Replacements in an antibody Fv against a Halalkalicoccus TrmB domain protein

The target is the transcription regulator TrmB N-terminal domain-containing protein from Halalkalicoccus, or possibly one domain of it.

Target sequence: MNSQQPIANQSEATVEPVPPSLDSSTSKLVYVYLSSSESATIDELHAALDVEKLTLYPILNTLMTANLVTQSEGRYSCQNHSICEMGS

Starting Fv, numbered sequentially along each chain: VH: QVQLLESGGGLVQPGGSLRLSCAASGFTFDLNFTSWVRQAPGKGLEWVSGIYSINGNTYYADSVKGRFTISRDNSKNTLYLQMNSLRAEDTAVYYCARHDFSFDSDSYSYYWGQGTLVTVSS VL: QSVLTQPPSASGTPGQRVTISCSGSSSNIGSDYVSWYQQLPGTAPKLLIYKNNNRPSGVPDRFSGSKSGTSASLAISGLQSEDEADYYCSAEGDSEPQEVFGGGTKLTVL

Computed backbone of the complex, before any changes:
Amino acid sequence: MNSQQPIANQSEATVEPVPPSLDSSTSKLVYVYLSSSESATIDELHAALDVEKLTLYPILNTLMTANLVTQSEGRYSCQNHSICEMGS
Amino acid sequence: QVQLLESGGGLVQPGGSLRLSCAASGFTFDLNFTSWVRQAPGKGLEWVSGIYSINGNTYYADSVKGRFTISRDNSKNTLYLQMNSLRAEDTAVYYCARHDFSFDSDSYSYYWGQGTLVTVSS
Amino acid sequence: QSVLTQPPSASGTPGQRVTISCSGSSSNIGSDYVSWYQQLPGTAPKLLIYKNNNRPSGVPDRFSGSKSGTSASLAISGLQSEDEADYYCSAEGDSEPQEVFGGGTKLTVL
Repeated sequence: MNSQQPIANQSEATVEPVPPSLDSSTSKLVYVYLSSSESATIDELHAALDVEKLTLYPILNTLMTANLVTQSEGRYSCQNHSICEMGS
Repeated sequence: QVQLLESGGGLVQPGGSLRLSCAASGFTFDLNFTSWVRQAPGKGLEWVSGIYSINGNTYYADSVKGRFTISRDNSKNTLYLQMNSLRAEDTAVYYCARHDFSFDSDSYSYYWGQGTLVTVSS
Repeated sequence: QSVLTQPPSASGTPGQRVTISCSGSSSNIGSDYVSWYQQLPGTAPKLLIYKNNNRPSGVPDRFSGSKSGTSASLAISGLQSEDEADYYCSAEGDSEPQEVFGGGTKLTVL
């Protein structure tokens, strides 16, 4: 069957562990892309970042739970109160 | 080393209920999307339901919404499918299928159990 | 319906190259990766191709995948008798994490 390389454990030594969906290179790419764009659908994020949609959904959900991203009619955008410029 | 083992299939009358289990063992990777996929006799594959490990979000095919409920028991490493209001067209082998993913690597793995047969017949 | 379309059957003789097509739409194949599964008689499906053209460990390099627009193709070169199986393509839909399968292709090795 499929062989699997273990994912290296990443930890912050002085703080509580950050969820992988927020502290990963992929989650940073998603956030940066949305910061520079007015908005994006999951299809546009998939095409632009070459990231599987199955992986994108939990990243986007975590960003929304953290009030960094909002969604309207299938489009995701930065939810900026002071850090990220919202284009919606 | 990794294994998915379905159980709980059997013969049930239309309108009845059944709960399927999928026990996971040997997995060290905790980010996954795990699904139930069914195959009616002599027919193709049909996705039924799925759940994310990280947040517990659930999703259902239209054909089973309101009748089936997917859930997990993390303490037992077990996935469940509660099937209510069963119909003849729900007759199928039900597979547990697990997609492990990573936010930082291009590794990919996708695992299937061997299935459990559900027969809905009067 | 938005079901992926495959030919119901295909055949070849040992050593030949066979291709199996998979047709979808902009809402599935056009906007997501394509996977292929092999199902031997009486067994569970097994992943054969992921992310359009990648093989998991243990899958021979005579299996290859491709995608163009809203269509995908599985190619099997050097056909062997053990390749006799059902083959399914799949993709995710564009609104929720759910998988859409093709109807399957029964490959007969003559």

All structures here, and all verdicts on whether binding rises, falls or holds, are computed rather than measured.

Q: With the starting design as the parent, what does heavy p.Leu31Glu / light p.Ser57Arg do?

A: The candidate underperforms in silico. In CDR-H1, Leu31 has no lasting contact, whereas Glu31 hydrogen-bonds to target Ser24, Ser27 and the Asp23 backbone. However, the pose shifts, and despite some new packing, heavy Phe103 loses its contacts with target Ser24, Thr26 and Thr55, which may outweigh the gains. Light position 57 engages the target in neither form. The parent stays unless a candidate beats it.

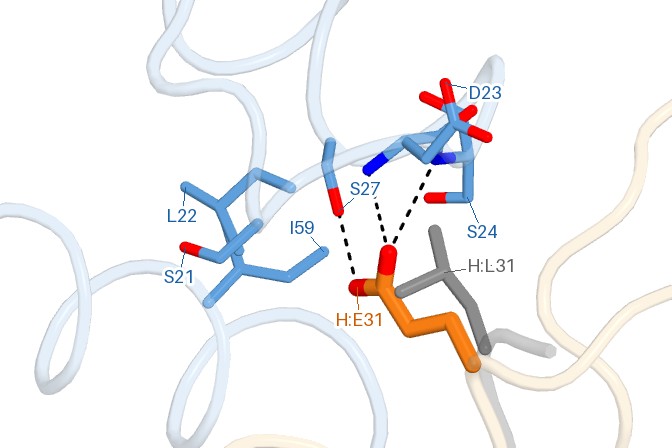
Heavy p.Leu31Glu near target Asp23, Ser24 and Ser27, with the old binder overlaid on the new pose, the old side chain gray, the new one orange and target residues blue. The close-ups each come from a single predicted structure, whose polar contacts are dashed; a bond that most other predictions lack is treated as absent in the text.

Q: How does heavy p.Phe103Gly / light p.Glu96Tyr fare?

A: It is expected to be a far weaker binder. In the parent, Phe103 of CDR-H3 lies against target Pro20, Ser21, Ser24, Thr55, Pro58 and Ile59, while the light Glu96 backbone hydrogen-bonds to target Tyr57. The candidate cannot be placed reliably, but glycine plausibly leaves that broad patch uncovered.

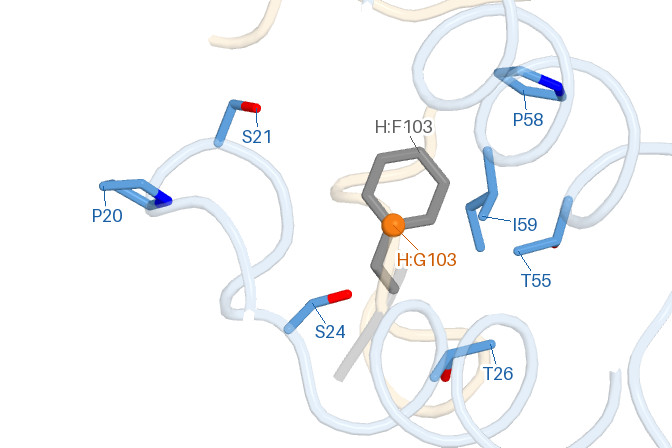
Heavy p.Phe103Gly beside target Pro20, Pro58 and Ile59.

Q: What follows from heavy p.Phe103Lys / light p.Ser31His?

A: The predicted effect is strongly negative, and the pose is uncertain. Lysine would bring a charge to the nonpolar target Pro58 and Ile59. In CDR-L1, the small Ser31 touches target Asp43 and hydrogen-bonds to Lys53, an arrangement that histidine might crowd.

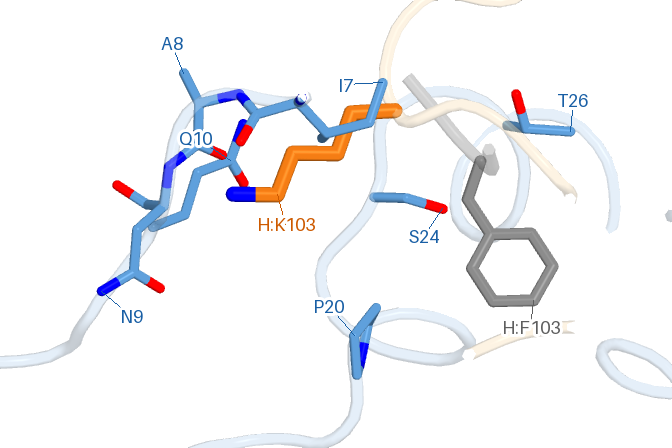
Heavy p.Phe103Lys laid onto the parent's pose, with target Pro20, Ser24 and Thr26.

Q: How does heavy p.Phe101Thr / p.Phe103Tyr compare with the parent?

A: By the model, it is less likely to bind. The parent's Phe101, also in CDR-H3, rests on target Thr55 and Pro58, and threonine offers less nonpolar surface for that job. Tyrosine preserves the ring at 103. Without a dependable structure or separate tests, neither replacement can be blamed alone.

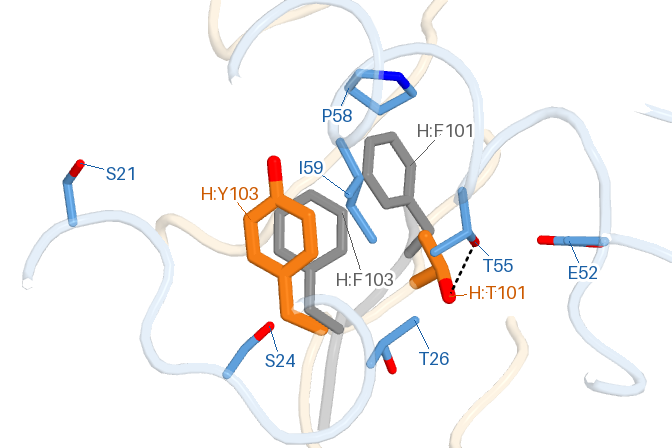
Heavy p.Phe101Thr / p.Phe103Tyr near target Thr55, Pro58 and Ile59.

Q: What is predicted for heavy p.Phe103Ile / light p.Asp94Gln?

A: Much weaker binding is expected. Light Asp94 in CDR-L3 sits near the like-charged target Asp43, so glutamine could ease repulsion, but no net benefit appears. The branched isoleucine may fit poorly where the flat ring lay, although the new contacts are unresolved.

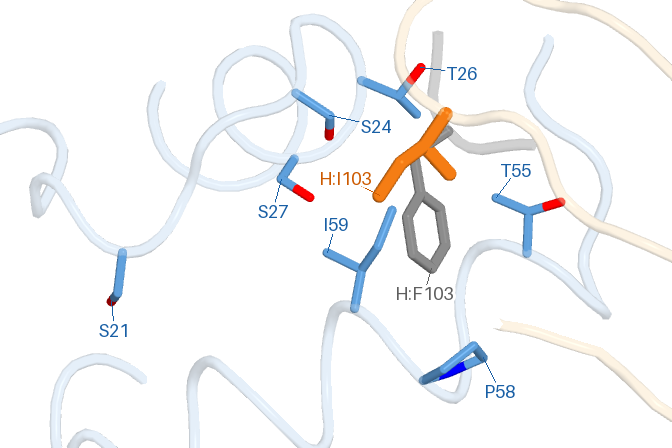
Heavy p.Phe103Ile with target Thr26, Pro58 and Ile59.

Q: What about heavy p.Phe103Leu / light p.Ser95Asp?

A: This pair underperforms in silico and yields no trustworthy pose. Leucine keeps heavy position 103 hydrophobic but smaller. Light Ser95 only grazes target Tyr57, and aspartate adds charge to an already acidic loop near target Asp43, which could contribute to the loss.

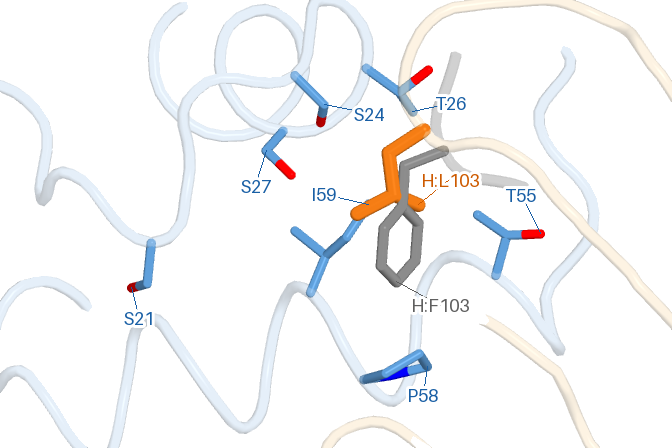
Heavy p.Phe103Leu among target Ser24, Thr55 and Ile59.

Q: How does light p.Ser31Arg / p.Asp32Ser perform?

A: The predicted effect is negative. Both parent residues contact target Lys53, Ser31 through hydrogen bonding and Asp32 through packing. Adding a positive charge and removing a negative one beside that lysine is probably unfavorable, though the candidate's placement is unclear.

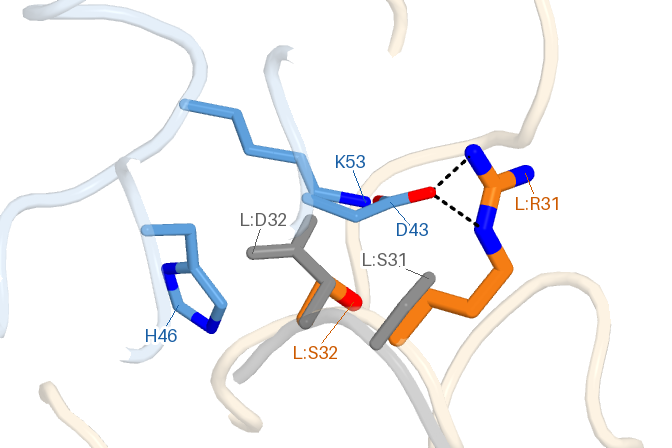
Light p.Ser31Arg / p.Asp32Ser beside target Asp43, His46 and Lys53.

Q: What happens with heavy p.Asp104Thr / light p.Pro97Phe?

A: Binding becomes far less likely, by the model. Heavy Asp104 sits against target Ser24 and hydrogen-bonds to the side chain and backbone of Ser25, while light Pro97 leans on target Tyr57. No firm pose emerges, but threonine may not reproduce the carboxylate's bonds, and losing proline may reshape CDR-L3.

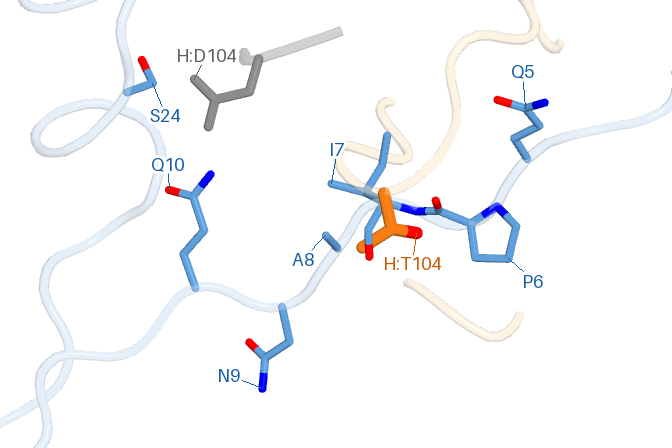
Heavy p.Asp104Thr laid onto the parent's pose, with target Gln5 through Gln10 and Ser24.

Q: What does heavy p.Phe101Leu / p.Phe103Leu do?

A: The predicted effect is about neutral, and the parent is kept. Position 101 trades target Thr55 and Pro58 for Leu54. Leu103 packs less widely than phenylalanine but retains target Ile59, and its backbone hydrogen-bonds to Ser24 and Thr26. In this combination, aromatic rings appear dispensable.

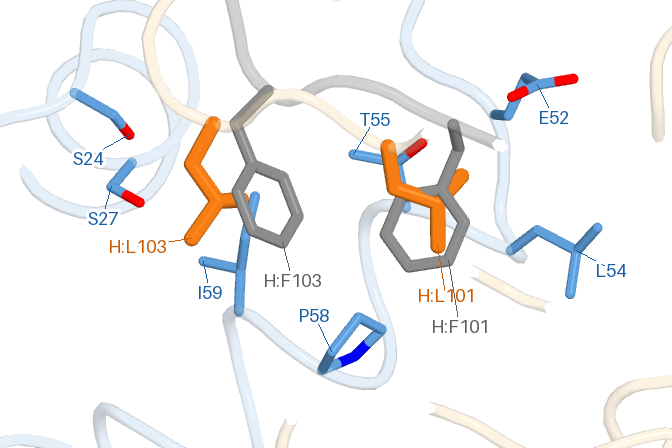
Heavy p.Phe101Leu / p.Phe103Leu with target Ser24, Leu54 and Ile59.

Q: How does heavy p.His99Phe / p.Ser102Asp fare?

A: It underperforms severely in silico. In the parent's CDR-H3, His99 contacts target Leu54 and Ser102 brushes target Thr55. Phenylalanine gives up histidine's hydrogen-bonding capacity, and aspartate may be unwelcome on a face carrying target Glu52. Both ideas are tentative without a reliable structure.

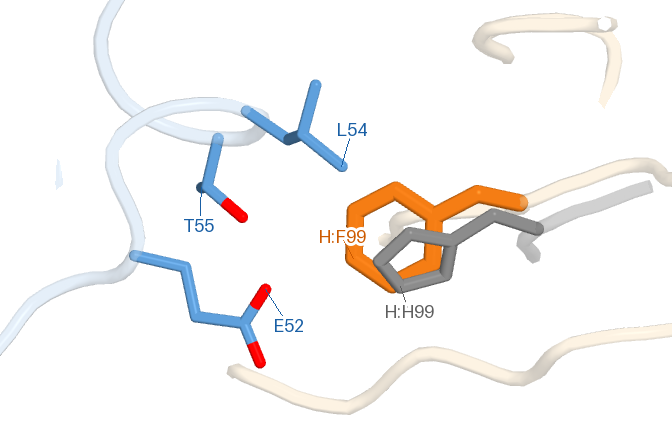
Heavy p.His99Phe near target Glu52, Leu54 and Thr55.

Q: What is the outcome of heavy p.Phe103Leu / p.Tyr108Leu?

A: A far weaker binder is expected, with no settled pose. The parent's Tyr108, in CDR-H3, lies against target Glu52, and leucine offers that carboxylate no polar partner. Since Leu103 is tolerated alongside Leu101, Leu108 is a reasonable suspect, though reduced packing at 103 may also matter.

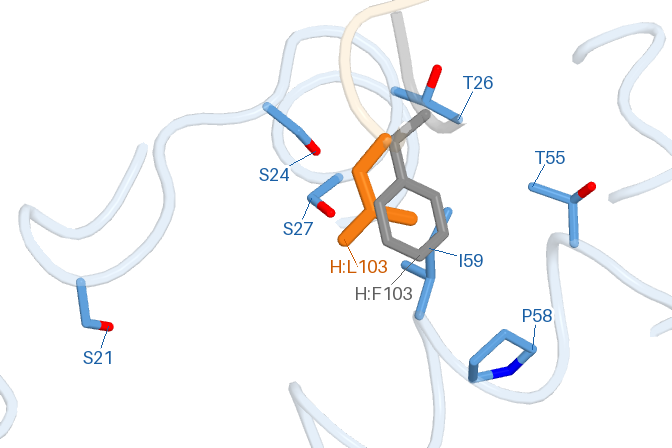
Heavy p.Phe103Leu beside target Ser21, Pro58 and Ile59.

Q: What comes of heavy p.Asp104Glu / light p.Ser31Arg?

A: The model makes this candidate much less likely to bind and leaves its contacts uncertain. Glutamate keeps the charge but may overshoot the bonds that Asp104 makes to target Ser25. Arginine again replaces a hydrogen-bonding partner of target Lys53 with a like charge.

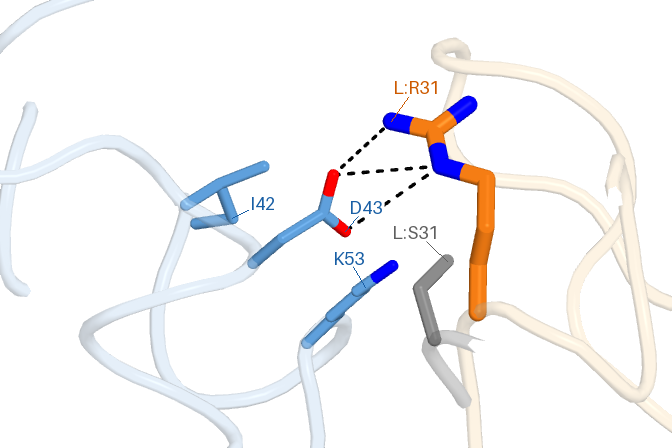
Light p.Ser31Arg with target Ile42, Asp43 and Lys53.

Q: How does heavy p.His99Glu / p.Ser109Val compare?

A: Its predicted effect is sharply negative. Glutamate replaces a ring that contacts target Leu54 and might repel the nearby Glu52. Heavy Ser109 makes no persistent contact and the candidate has no credible pose, so the contacts say nothing about valine's share.

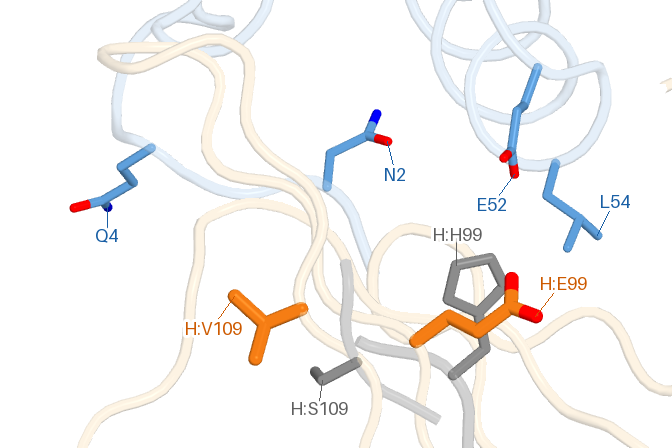
Heavy p.His99Glu / p.Ser109Val near target Glu52 and Leu54.

Q: What is predicted for heavy p.Ile54Leu / p.Ser107Thr?

A: It underperforms by a wide margin in silico and cannot be positioned with confidence. Ile54 in CDR-H2 only skims target Ser21 and Pro58, and Ser107 in CDR-H3 has no regular target partner. The contacts do not explain so large a loss from such conservative replacements.

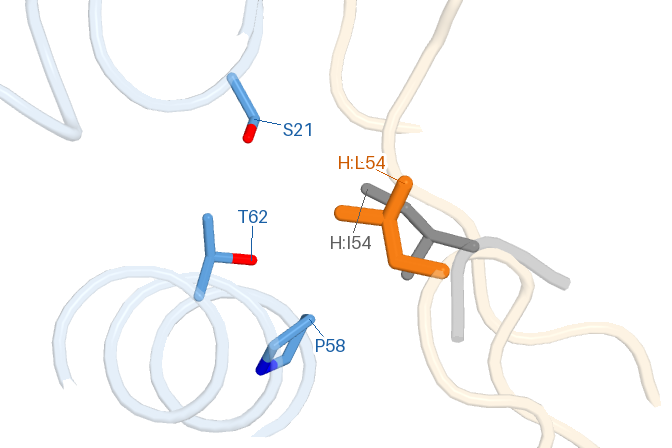
Heavy p.Ile54Leu beside target Ser21, Pro58 and Thr62.

Q: What happens with heavy p.Ser107Asp / p.Tyr108Ser?

A: The candidate greatly outperforms the parent in silico. Position 107 still makes no stable contact, and Ser108 only grazes target Glu52, where tyrosine had packed. Heavy Tyr110, however, gains a hydrogen bond to Glu52, while heavy Phe103 loses its packing against target Ser24. The smaller residue at 108 may let Tyr110 reach the carboxylate, and Asp107 could influence the loop's shape. Both replacements carry forward in the new parent.

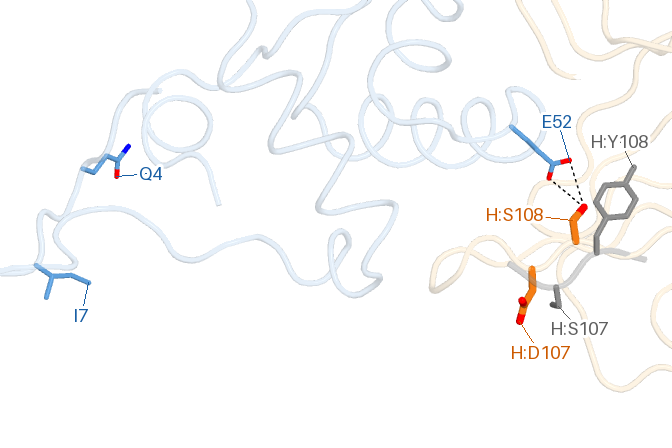
Heavy p.Ser107Asp / p.Tyr108Ser with target Gln4, Ile7 and Glu52.

Q: How does heavy p.Tyr52Phe / p.Ser108Leu fare against this parent?

A: It is expected to bind far more weakly. In CDR-H2, Phe52 keeps the packing against target Leu54, Tyr57 and Pro58 but lacks the hydroxyl that bonded to the Leu54 backbone. Leu108 presses against target Glu52, and the bond from heavy Tyr110 disappears. Heavy Phe101 and Asp104 also lose some packing. The missing hydrogen bonds are a plausible cause, though the two replacements cannot be separated.

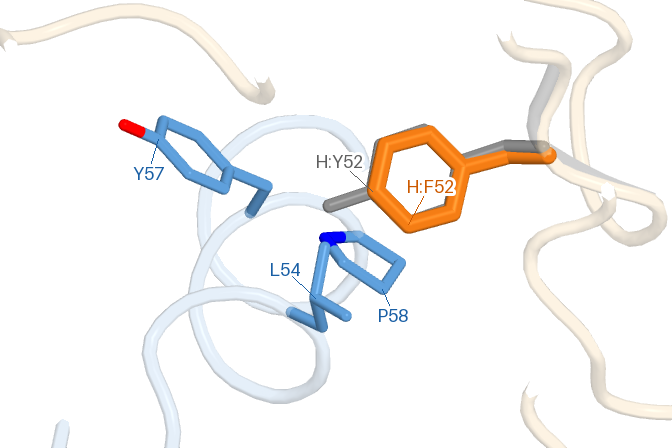
Heavy p.Tyr52Phe near target Leu54, Tyr57 and Pro58, with the old binder overlaid on the new pose.

Q: What follows from heavy p.Phe103Tyr / light p.Asp32Ser?

A: The predicted effect is positive, and this candidate becomes the parent. Tyr103 keeps target Thr55, Ile59 and the backbone bonding to Thr26. It gives up Pro58, but adds packing against Ser21 and Ser24 and a bond from its backbone to Ser25. Light Ser32 only brushes target His46 and Lys53, where aspartate had packed against the lysine. A more polar ring may suit the serine-rich edge of its patch, but the earlier loss with heavy Thr101 suggests that context matters, and Ser32 may share the credit.

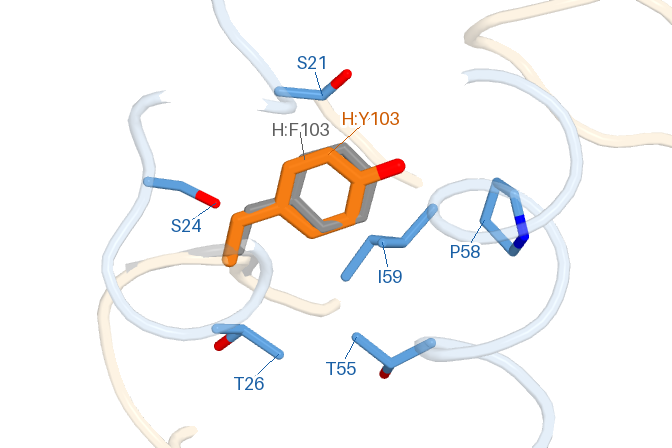
Heavy p.Phe103Tyr among target Ser21, Ser24, Thr26 and Ile59.

Q: What does heavy p.Asn55Val / p.Phe101Ile do?

A: By the model, binding is less likely. Val55 in CDR-H2 loses asparagine's faint contact with target Pro58 and Asn61. Ile101 holds target Thr55 but not Pro58, and the heavy Tyr103 backbone no longer bonds to target Ser25. Thinner coverage of Pro58, which Tyr103 has already relinquished, may contribute.

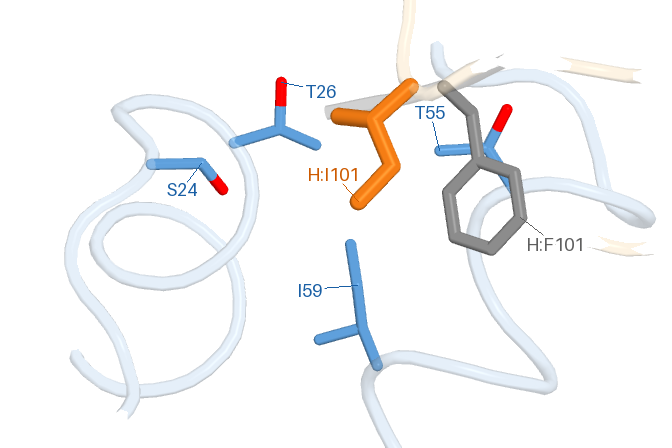
Heavy p.Phe101Ile near target Thr55 and Ile59, with the old binder overlaid on the new pose.

The best design overall carries heavy p.Phe103Tyr / p.Ser107Asp / p.Tyr108Ser and light p.Asp32Ser. It far outperforms the starting design in silico, and its interface is predicted with confidence.

Final sequence: VH: QVQLLESGGGLVQPGGSLRLSCAASGFTFDLNFTSWVRQAPGKGLEWVSGIYSINGNTYYADSVKGRFTISRDNSKNTLYLQMNSLRAEDTAVYYCARHDFSYDSDDSSYYWGQGTLVTVSS VL: QSVLTQPPSASGTPGQRVTISCSGSSSNIGSSYVSWYQQLPGTAPKLLIYKNNNRPSGVPDRFSGSKSGTSASLAISGLQSEDEADYYCSAEGDSEPQEVFGGGTKLTVL

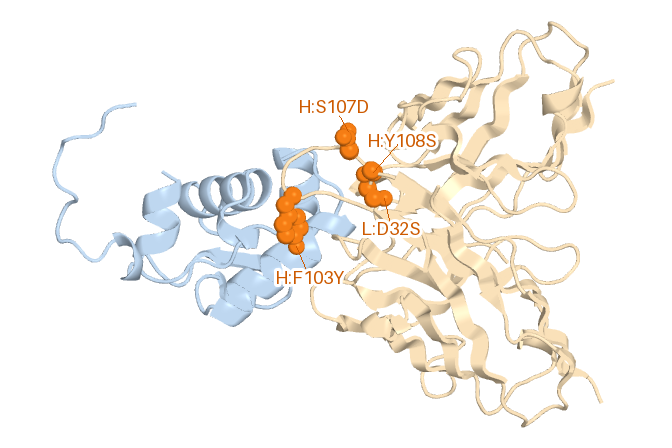
The whole final complex, with the target pale blue, the binder pale orange and side chains that differ from the start as orange spheres.

The predictions favor a binder that covers the target's helical face from Leu54 to Ile59 with large, mostly aromatic side chains. Heavy Phe33 and Tyr52 meet target Leu54, with the tyrosine hydroxyl bonding to its backbone, heavy Phe101 covers target Thr55 and Pro58, and light Pro97 meets target Tyr57. Heavy position 103 bridges to the target stretch from Ser21 to Thr26, supported by heavy Asp104. Tyrosine or phenylalanine suits 103, while leucine holds level only alongside heavy Leu101.

Around that core, the predictions favor polar partners. In the final complex, target Glu52 takes hydrogen bonds from heavy His99, Tyr110 and the small Ser108. Light Tyr33 bonds to target Asp50, and light Ser31, Glu92 and Gly93 engage target Lys53. The choices to avoid, all inferred from paired replacements, are glycine, lysine or isoleucine at heavy 103, threonine or isoleucine at heavy 101, leucine at heavy 108, arginine or histidine at light 31, and the loss of heavy His99, Asp104 or the Tyr52 hydroxyl.